# Mutating an antibody Fv against LptA

The target was the lipopolysaccharide transport protein LptA from Desulfurispira natronophila: MLTYWVSATYANTVNRSTVESDHLEISAQTGESKFWGNVVFESPQYLLYSGYLLVKSQKDDGDRWQVKELHAWDEVRLLYEDKRGFSDELFYYHDEQIIELVGNARLVDNTGSMEAPLITIYEPTGEVVVKGDEHQRIRVIFED

The starting antibody Fv: VH: EVQLQESGPSLVKPSQTLSLTCSVTGDSNPYARSSWIRKFPGNKLEYMGYIKGKGNTEYHPSLKSRISITRDTSKNQYYLQLNSVTTEDTATYYCARRLLDYWGQGTSVTVSS VL: DIVLTQSPATLSVTPGDSVSLSCRASQSVELLLHWYQQKSHESPRLLIKYATRLQSGIPSRFSGSGSGTDFTLSINSVETEDFGMYFCQQVGGFPYTFGGGTKLEIK

This is the structural model for those sequences.
């Protein structure tokens, strides 16, 4: 029986991050890593589940790989503190310290939920910015 | 390494205000979720509330009328005020950060005449 | 409020035994459940986050399982340092709540 188990570790500002998946393809030319099949990305702050994940990384001054960008798609689910995020795609940009939930985005917590084509989370503050577009309006539900 | 330390009085009289300070070191994000939890005699834990982001607070409904959680991000400190205390507020008070993966040592507070 | 019921209240074991601790929620919290250890005269320590994810620095003999309303913390081959209180906590609905705890003690 052939069972794939793939794990990769990345250095980040505070702690390390890991990725688990059924499959991994690494480009030696670009340093990009594509994971697919039941992907789980874990950092100290959040968990990300998807069918596919592309990791773009760069070596830091200490010759360690650091995540610069993440692109996840196919059944994206984000667990971030007490929040649950859902979208068609997710983008993470390290230098901007933002997480974007793109396409049919939904963010749910104990105070309610919001739905939009784009939800942006600013990591340092936890601020959430929600934007509609010409095809989908913003919907917010407040709960007691 | 993130470290949290509670400070404040160990004895408070009924009807007075309990005021505690949590000092945080080793965490570069002063906006992180910052919580107060207490443990009653008999090992019962209660999540009292938090402050996060640009000052969003959430308080346990049973405490909502008499609790305040505030902070000073320039000092990386946050504070608990609990008004009109009774003997039922006797507990060990903890501050904690983020997913409660960082806890202070706890400070024992007794409310008695 | 979401009530978390932990069982058993006390579990007496010999070092080397493998044990399971139960936490049941009065309504679904999906994966938004955490496990903590608190030894005498210490602060709680996070063991498992999001039901199944082992916290960094925690020995691999600890594991978590479950989702929704039924959760289990497992300790494979209990060591003497593991004795103490174990609490589950839900963050699926505010107010966040803790279970009543399970005391793991030496037989």
């Amino acid at each position: 029986m052939l069972t794939y188990w793939v794990s990769a570790t990345y250095a980040n500002t505070v702690n390390r991050s890991t990725v688990e998946s059924d499959h991994l393809e690494i480009s030696a030319q670009t340093g990009e890593s594509k994971f697919w099949g039941n992907v789980v990305f874990e950092s100290p702050q959040y968990l990300l589940y998807s069918g596919y994940l592309l990791v773009k990384s760069q070596k830091d001054d200490g010759d360690r790989w650091q995540v610069k960008e993440l692109h996840a798609w196919d059944e994206v689910r984000l667990l971030y503190e007490d929040k649950r995020g859902f979208s068609d795609e997710l983008f993470y940009y390290h230098d901007e310290q933002i997480i974007e939930l793109v396409g049919n985005a939904r963010l749910v917590d104990n105070t309610g939920s919001m739905e939009a084509p784009l939800i942006t989370i600013y990591e340092p503050t936890g601020e959430v910015v929600v934007k509609g577009d010409e095809h989908q309006r913003i919907r917010v539900i407040f709960e007691d | 390494e993130v470290q949290l330390q509670e400070s404040g009085p160990s004895l408070v009289k009924p009807s007075q205000t309990l005021s505690l300070t949590c000092s945080v070191t080793g965490d570069s994000n002063p906006y992180a979720r910052s919580s107060w939890i207490r443990k009653f005699p008999g090992n019962k834990l209660e999540y009292m509330g938090y402050i996060k982001g640009k000052g969003n607070t959430e308080y346990h409904p049973s405490l909502k009328s008499r609790i305040s959680i505030t902070r000073d991000t320039s000092k990386n400190q946050y504070y608990l005020q609990l008004n009109s205390v009774t003997t039922e507020d006797t507990a060990t008070y903890y501050c904690a950060r983020r997913l409660l993966d960082y806890w202070g040592q706890g400070t024992s507070v007794t409310v008695s005449s | 409020d979401i009530v978390l019921t932990q069982s058993p209240a006390t579990l007496s074991v010999t070092p080397g035994d493998s044990v399971s601790l139960s936490c049941r929620a009065s309504q679904s919290v999906e994966l938004l459940l955490h496990w903590y250890q608190q030894k005498s005269h210490e602060s709680p320590r996070l063991l498992i986050k999001y039901a199944t994810r082992l916290q960094s620095g925690i020995p691999s003999r600890f594991s978590g399982s479950g989702s929704g309303t039924d959760f289990t913390l497992s300790i494979n081959s209990v060591e003497t340092e593991d004795f103490g209180m174990y609490f589950c906590q839900q963050v699926g609905g505010f107010p966040y709540t803790f279970g009543g705890g399970t005391k793991l003690e030496i037989k």

At the site, target Glu20, Glu42, Glu81, Asp82 and Glu127 met basic antibody side chains, while Lys83 and Arg84 presented positive charge. Target Leu47 and Leu79 lay against the light chain, and the Pro124–Thr125 loop against the heavy chain. Numbering is sequential along each chain.

Binding was never measured; all structures and outcomes were computed predictions. Each variant was made from, and compared with, the best design so far, called the reference.

## Heavy Leu99Asn and light Glu30Asp

Heavy Leu99 rested against target Glu81, and light Glu30 formed a salt bridge with target Arg84. Prediction placed the variant above the starting design, making it the reference. Light Asp30 kept the bridge, heavy Asn99 made only glancing contact, and new packing appeared elsewhere, including light Tyr50 against target Tyr80. The pair may have let neighbouring loops settle closer.

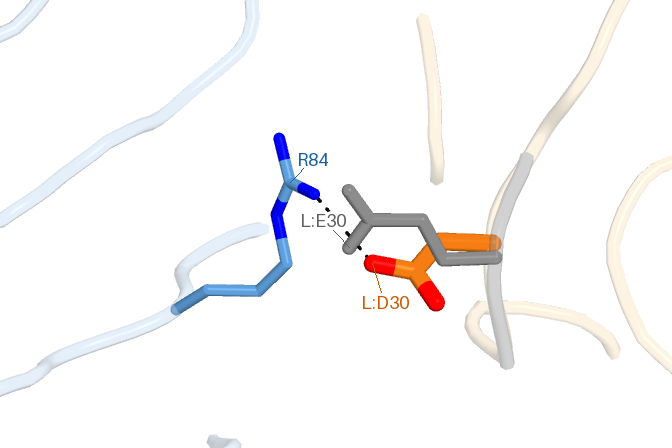
Light Glu30Asp beside target Arg84, with the old side chain gray, the new one orange and the target blue. Each close-up shows one of several predicted models, with close polar atoms joined by dashes; the text counts only contacts that most of the models share.

## Light Leu32Asp and Leu54Ile

Light Leu32 lay against target Asp82, and light Leu54 grazed target Glu42. Next to the reference, the variant was predicted to bind far worse. No reliable pose emerged. A carboxylate beside target Asp82 could have been repelled, although the mutations were not separated.

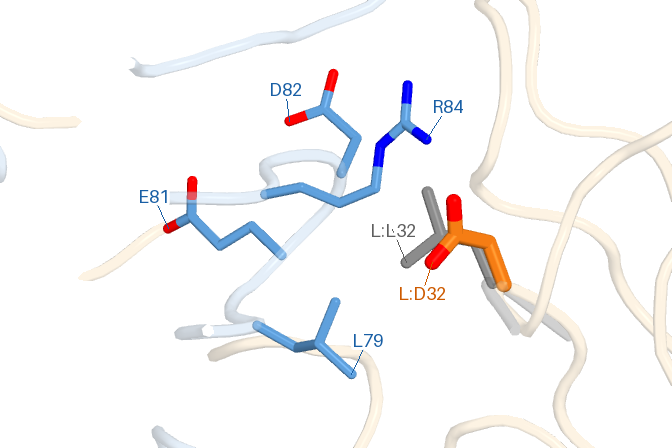
Light Leu32Asp, overlaid on the reference pose, near target Leu79, Glu81, Asp82 and Arg84.

## Heavy Lys54Arg and light Arg53Lys

Heavy Lys54 paired with target Glu127; light Arg53 bridged target Glu20 and Glu42 and touched Leu47. Carrying both mutations, the antibody was impaired in predicted binding. Its placement became uncertain. Since both charges were conserved, side-chain shape probably mattered at one or both positions.

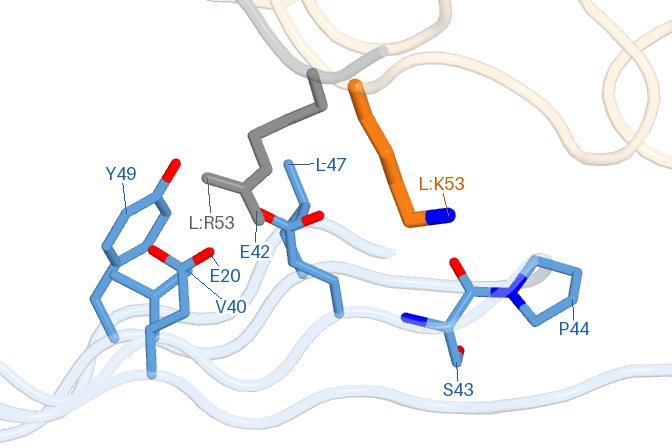
Light Arg53Lys near target Glu20, Glu42 and Leu47.

## Light Leu32Val

This mutation shortened the leucine touching target Asp82. Versus the reference, the variant was expected to be a much weaker binder. It had no dependable pose to explain the loss, but valine apparently fitted poorly with the surrounding residues of this reference.

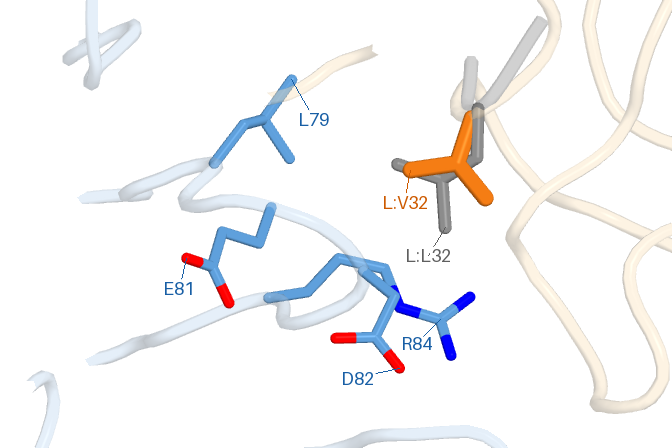
Light Leu32Val near target Leu79, Glu81, Asp82 and Arg84.

## Heavy Tyr31Gln and Arg33Asn, light Gly93Ser

Heavy Tyr31 covered target Pro124 and Thr125, heavy Arg33 touched target Glu81, and light Gly93 brushed target Asn110. Modelling put the variant far below the reference. Its contacts were unresolved. Losing an aromatic surface, or a positive charge near acidic residues, could have been costly.

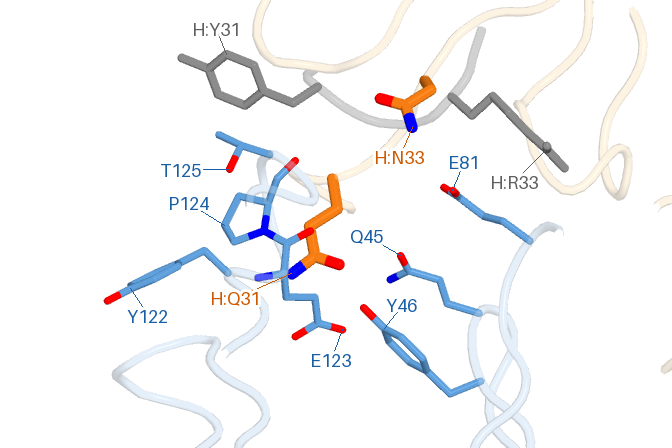
Heavy Tyr31Gln and Arg33Asn, overlaid on the reference pose, near target Glu81, Pro124 and Thr125.

## Light Leu31Tyr

Light Leu31 made only marginal contact with target Tyr49, Arg77 and Leu79. The variant was predicted to bind far worse than the reference. It could not be placed reliably. Such faint original contacts did not explain the loss, though the larger ring may have lacked room.

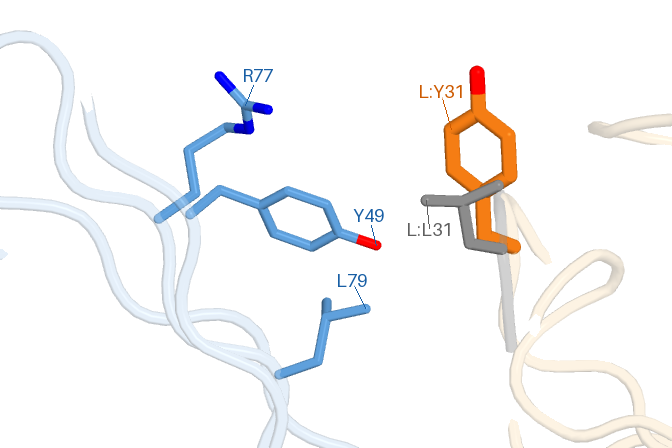
Light Leu31Tyr near target Tyr49, Arg77 and Leu79.

## Light Arg53Asn

Here the arginine bridging target Glu20 and Glu42 was replaced alone. With asparagine, the antibody was severely impaired in computed binding. No clear pose remained. A short, neutral amide cannot form salt bridges, and the result suggested that these glutamates favored arginine's long reach and charged guanidinium group.

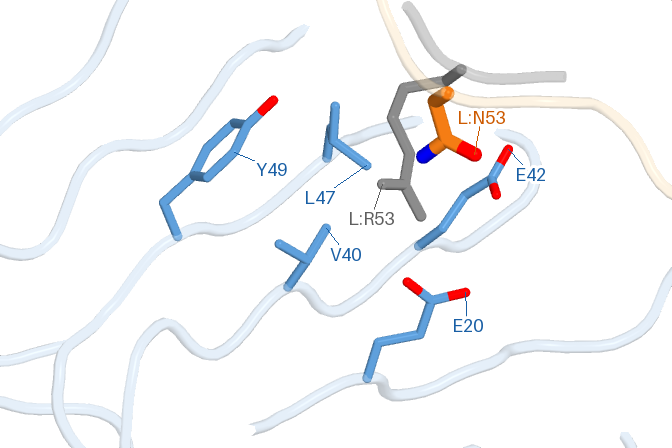
Light Arg53Asn near target Glu20, Glu42 and Leu47.

## Heavy Asn29Asp, light Tyr50Met and Val91Asn

Heavy Asn29 and light Tyr50 hydrogen-bonded to the target backbone at Pro124 and Glu81, respectively. The tyrosine also covered target Leu47, Leu79 and Tyr80, while light Val91 touched target Asp82. The variant was modelled as much the weaker binder, with no settled pose. Neither aspartate nor methionine normally donates a side-chain hydrogen bond, which may have contributed.

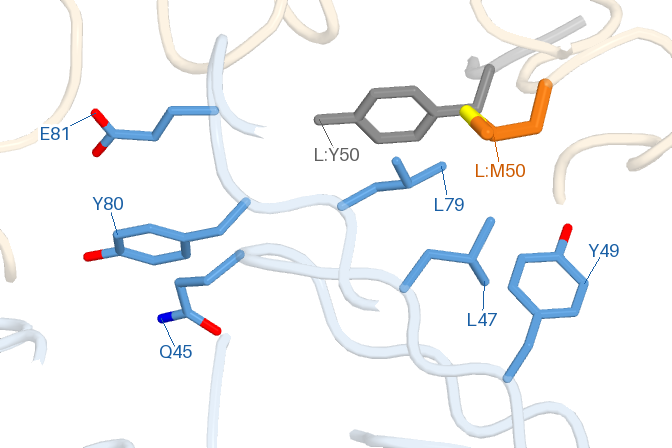
Light Tyr50Met near target Leu47, Leu79, Tyr80 and Glu81.

## Light Asp30Glu and Gly93Asp

Light Asp30 paired with target Arg84, and light Gly93 skimmed target Asn110. The calculation placed the variant far below the reference. Its interface was undefined. Because glutamate had made the same bridge in the starting design, suspicion fell more on the added bulk and charge at light position 93.

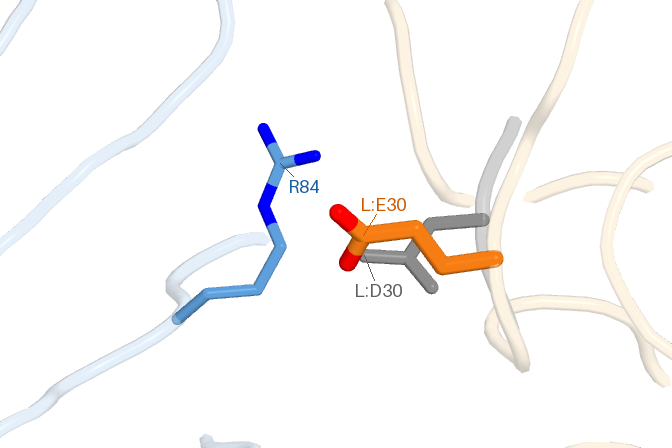
Light Asp30Glu beside target Arg84.

## Heavy Lys52Glu and light Phe94Leu

Heavy Lys52 paired with target Glu81 but lay near the like charge of target Lys83; light Phe94 scarcely reached target Asn110. The variant was predicted to bind better and became the reference. Light Leu94 packed against target Asn110, which gained hydrogen bonds to the backbone of light Val91 and Gly93. Heavy Glu52 now faced a like charge in target Glu81, and some heavy-chain contacts disappeared, so the closer light-chain fit seemed the likelier benefit.

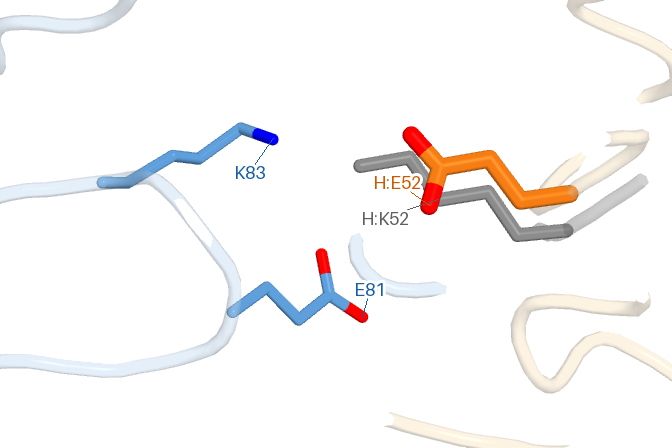
Heavy Lys52Glu near target Glu81 and Lys83.

## Heavy Asn29Phe and light Lys49Leu

Heavy Asn29 hydrogen-bonded to the backbone of target Pro124, and light Lys49, a framework residue, to that of target Pro44. Carrying both mutations, the antibody was greatly impaired in predicted binding. No trustworthy pose was found, perhaps because neither hydrophobic replacement could supply those bonds.

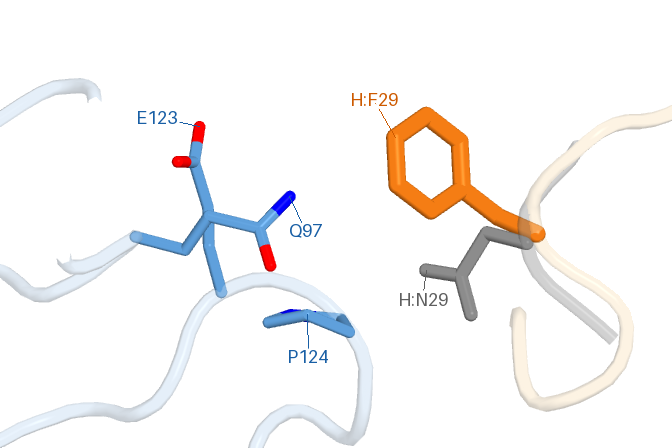
Heavy Asn29Phe, overlaid on the reference pose, near target Gln97, Glu123 and Pro124.

## Heavy Glu58Gln and Tyr102Gly, light Leu32Val

Heavy Glu58 had no persistent contact, heavy Tyr102 grazed target Asn15, and light Leu32 now only brushed target Leu79, Glu81 and Asp82. Versus the reference, the variant was expected to be the stronger binder, and it was carried forward. Light Val32 packed against target Asp82 and Arg84, while neither new heavy residue held a contact. Heavy Glu52 no longer crowded target Glu81, although light Val91 lost its hydrogen bond. Since Leu32Val alone had fared badly, its effect probably depended on the accompanying or intervening mutations.

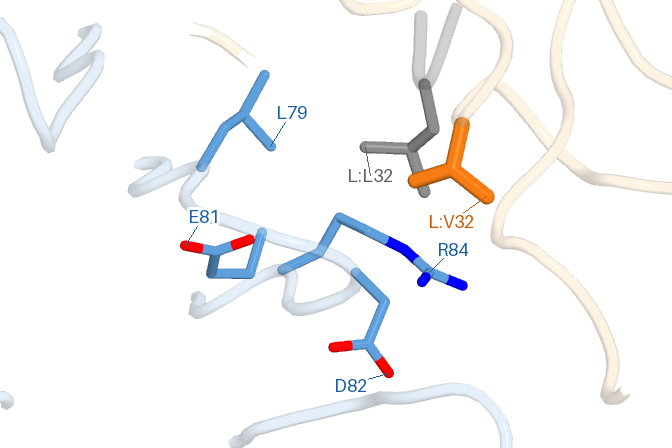
Light Leu32Val beside target Leu79, Glu81, Asp82 and Arg84.

## Light Tyr50Arg

Light Tyr50 lay across target Leu79, Tyr80 and Glu81 and hydrogen-bonded to the backbone there. Prediction ranked the variant far below the reference. Its pose was uncertain. Arginine can donate hydrogen bonds but, like methionine earlier, probably could not reproduce the packing of a rigid aromatic ring.

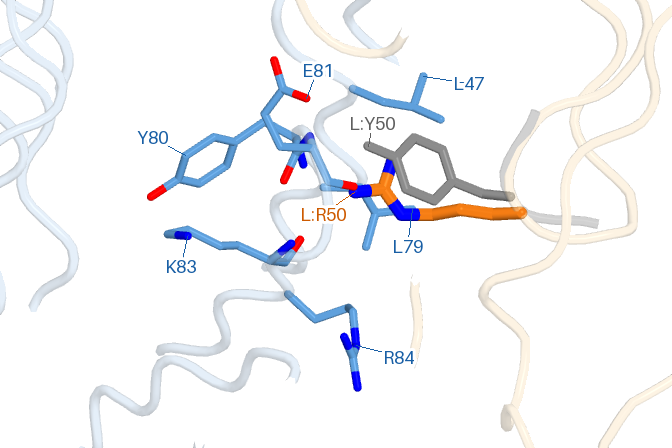
Light Tyr50Arg, overlaid on the reference pose, near target Leu79, Tyr80 and Glu81.

## Heavy Arg33Tyr, light Arg53Tyr and Gln55Arg

Heavy Arg33 bridged target Glu81 and Asp82, light Arg53 bridged target Glu20 and Glu42, and light Gln55 made no lasting contact. Next to the reference, the variant was computed to bind far worse. It lacked a convincing pose. Removing both arginines from their acidic partners was a plausible cause, consistent with light Arg53Asn.

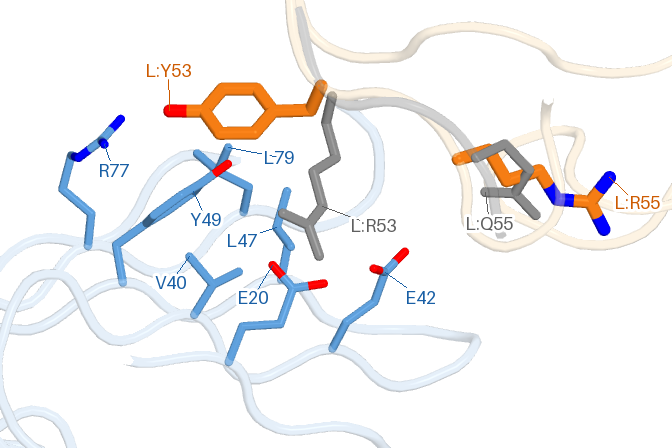
Light Arg53Tyr and Gln55Arg, overlaid on the reference pose, near target Glu20, Glu42 and Leu47.

## Light Asp30Phe and Leu31Gly

Light Asp30 paired with target Arg84, whereas light Leu31 no longer made a stable contact. With these mutations, predicted binding was strongly impaired. New contacts could not be assigned. Phenylalanine removed the bridging charge, and glycine may have loosened the loop.

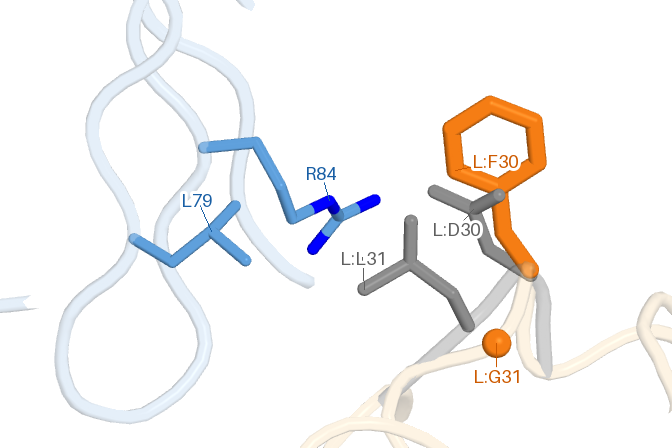
Light Asp30Phe and Leu31Gly, overlaid on the reference pose, near target Leu79 and Arg84.

## Heavy Asp101Ser

Heavy Asp101 only just reached target Pro44. The variant was predicted to be the stronger binder and replaced the reference. The serine made no consistent contact; light Val91 regained its hydrogen bond to target Asn110, while heavy Arg33 lost its bridge to target Glu81. These contacts did not clearly explain the gain, which may have been indirect.

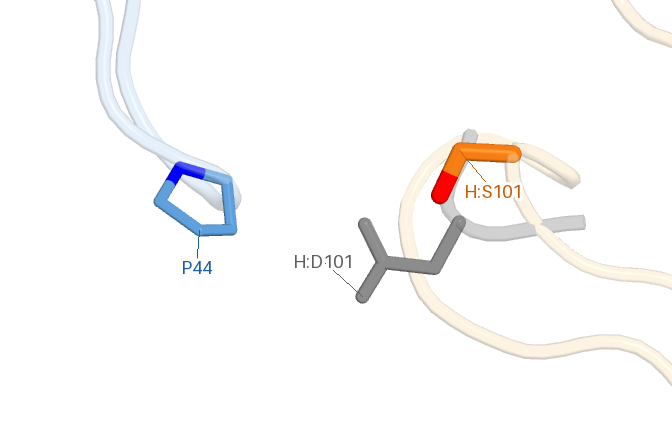
Heavy Asp101Ser near target Pro44.

## The resulting design

The best design overall: VH: EVQLQESGPSLVKPSQTLSLTCSVTGDSNPYARSSWIRKFPGNKLEYMGYIEGKGNTQYHPSLKSRISITRDTSKNQYYLQLNSVTTEDTATYYCARRNLSGWGQGTSVTVSS VL: DIVLTQSPATLSVTPGDSVSLSCRASQSVDLVLHWYQQKSHESPRLLIKYATRLQSGIPSRFSGSGSGTDFTLSINSVETEDFGMYFCQQVGGLPYTFGGGTKLEIK

It combined heavy Lys52Glu, Glu58Gln, Leu99Asn, Asp101Ser and Tyr102Gly with light Glu30Asp, Leu32Val and Phe94Leu. It was predicted to bind far better than the starting antibody, through a confidently modelled interface.

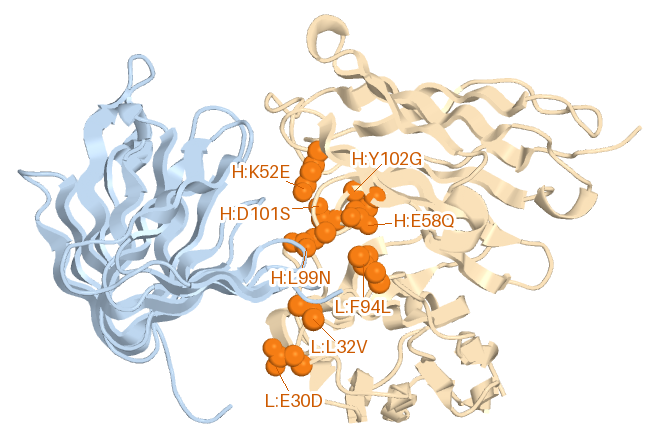
The whole final complex, with the target pale blue, the antibody pale orange and mutated side chains as orange spheres.

## What the predictions favored

The best-supported preferences were arginine at light 53, spanning target Glu20 and Glu42, and tyrosine at light 50, combining ring packing with backbone hydrogen bonds along target Leu79 to Glu81.

Other positions were changed only in combination, so their lessons were less certain. The favored design matched charges, pairing light Asp30 with target Arg84, light Lys49 with target Glu42, heavy Arg33 with target Asp82, and heavy Lys54 with target Glu127. It met target Pro124 with an amide at heavy 29 and an aromatic ring at heavy 31, target Glu81 with an amide at heavy 99, and target Asn110 with leucine at light 94.

The predictions disfavored replacing light Arg53 or Tyr50 and putting tyrosine at light 31. More tentatively, they argued against enlarging light Gly93 or placing an acid at light 32, beside target Asp82. That position suited an aliphatic side chain, whose preferred size appeared to depend on the rest of the antibody.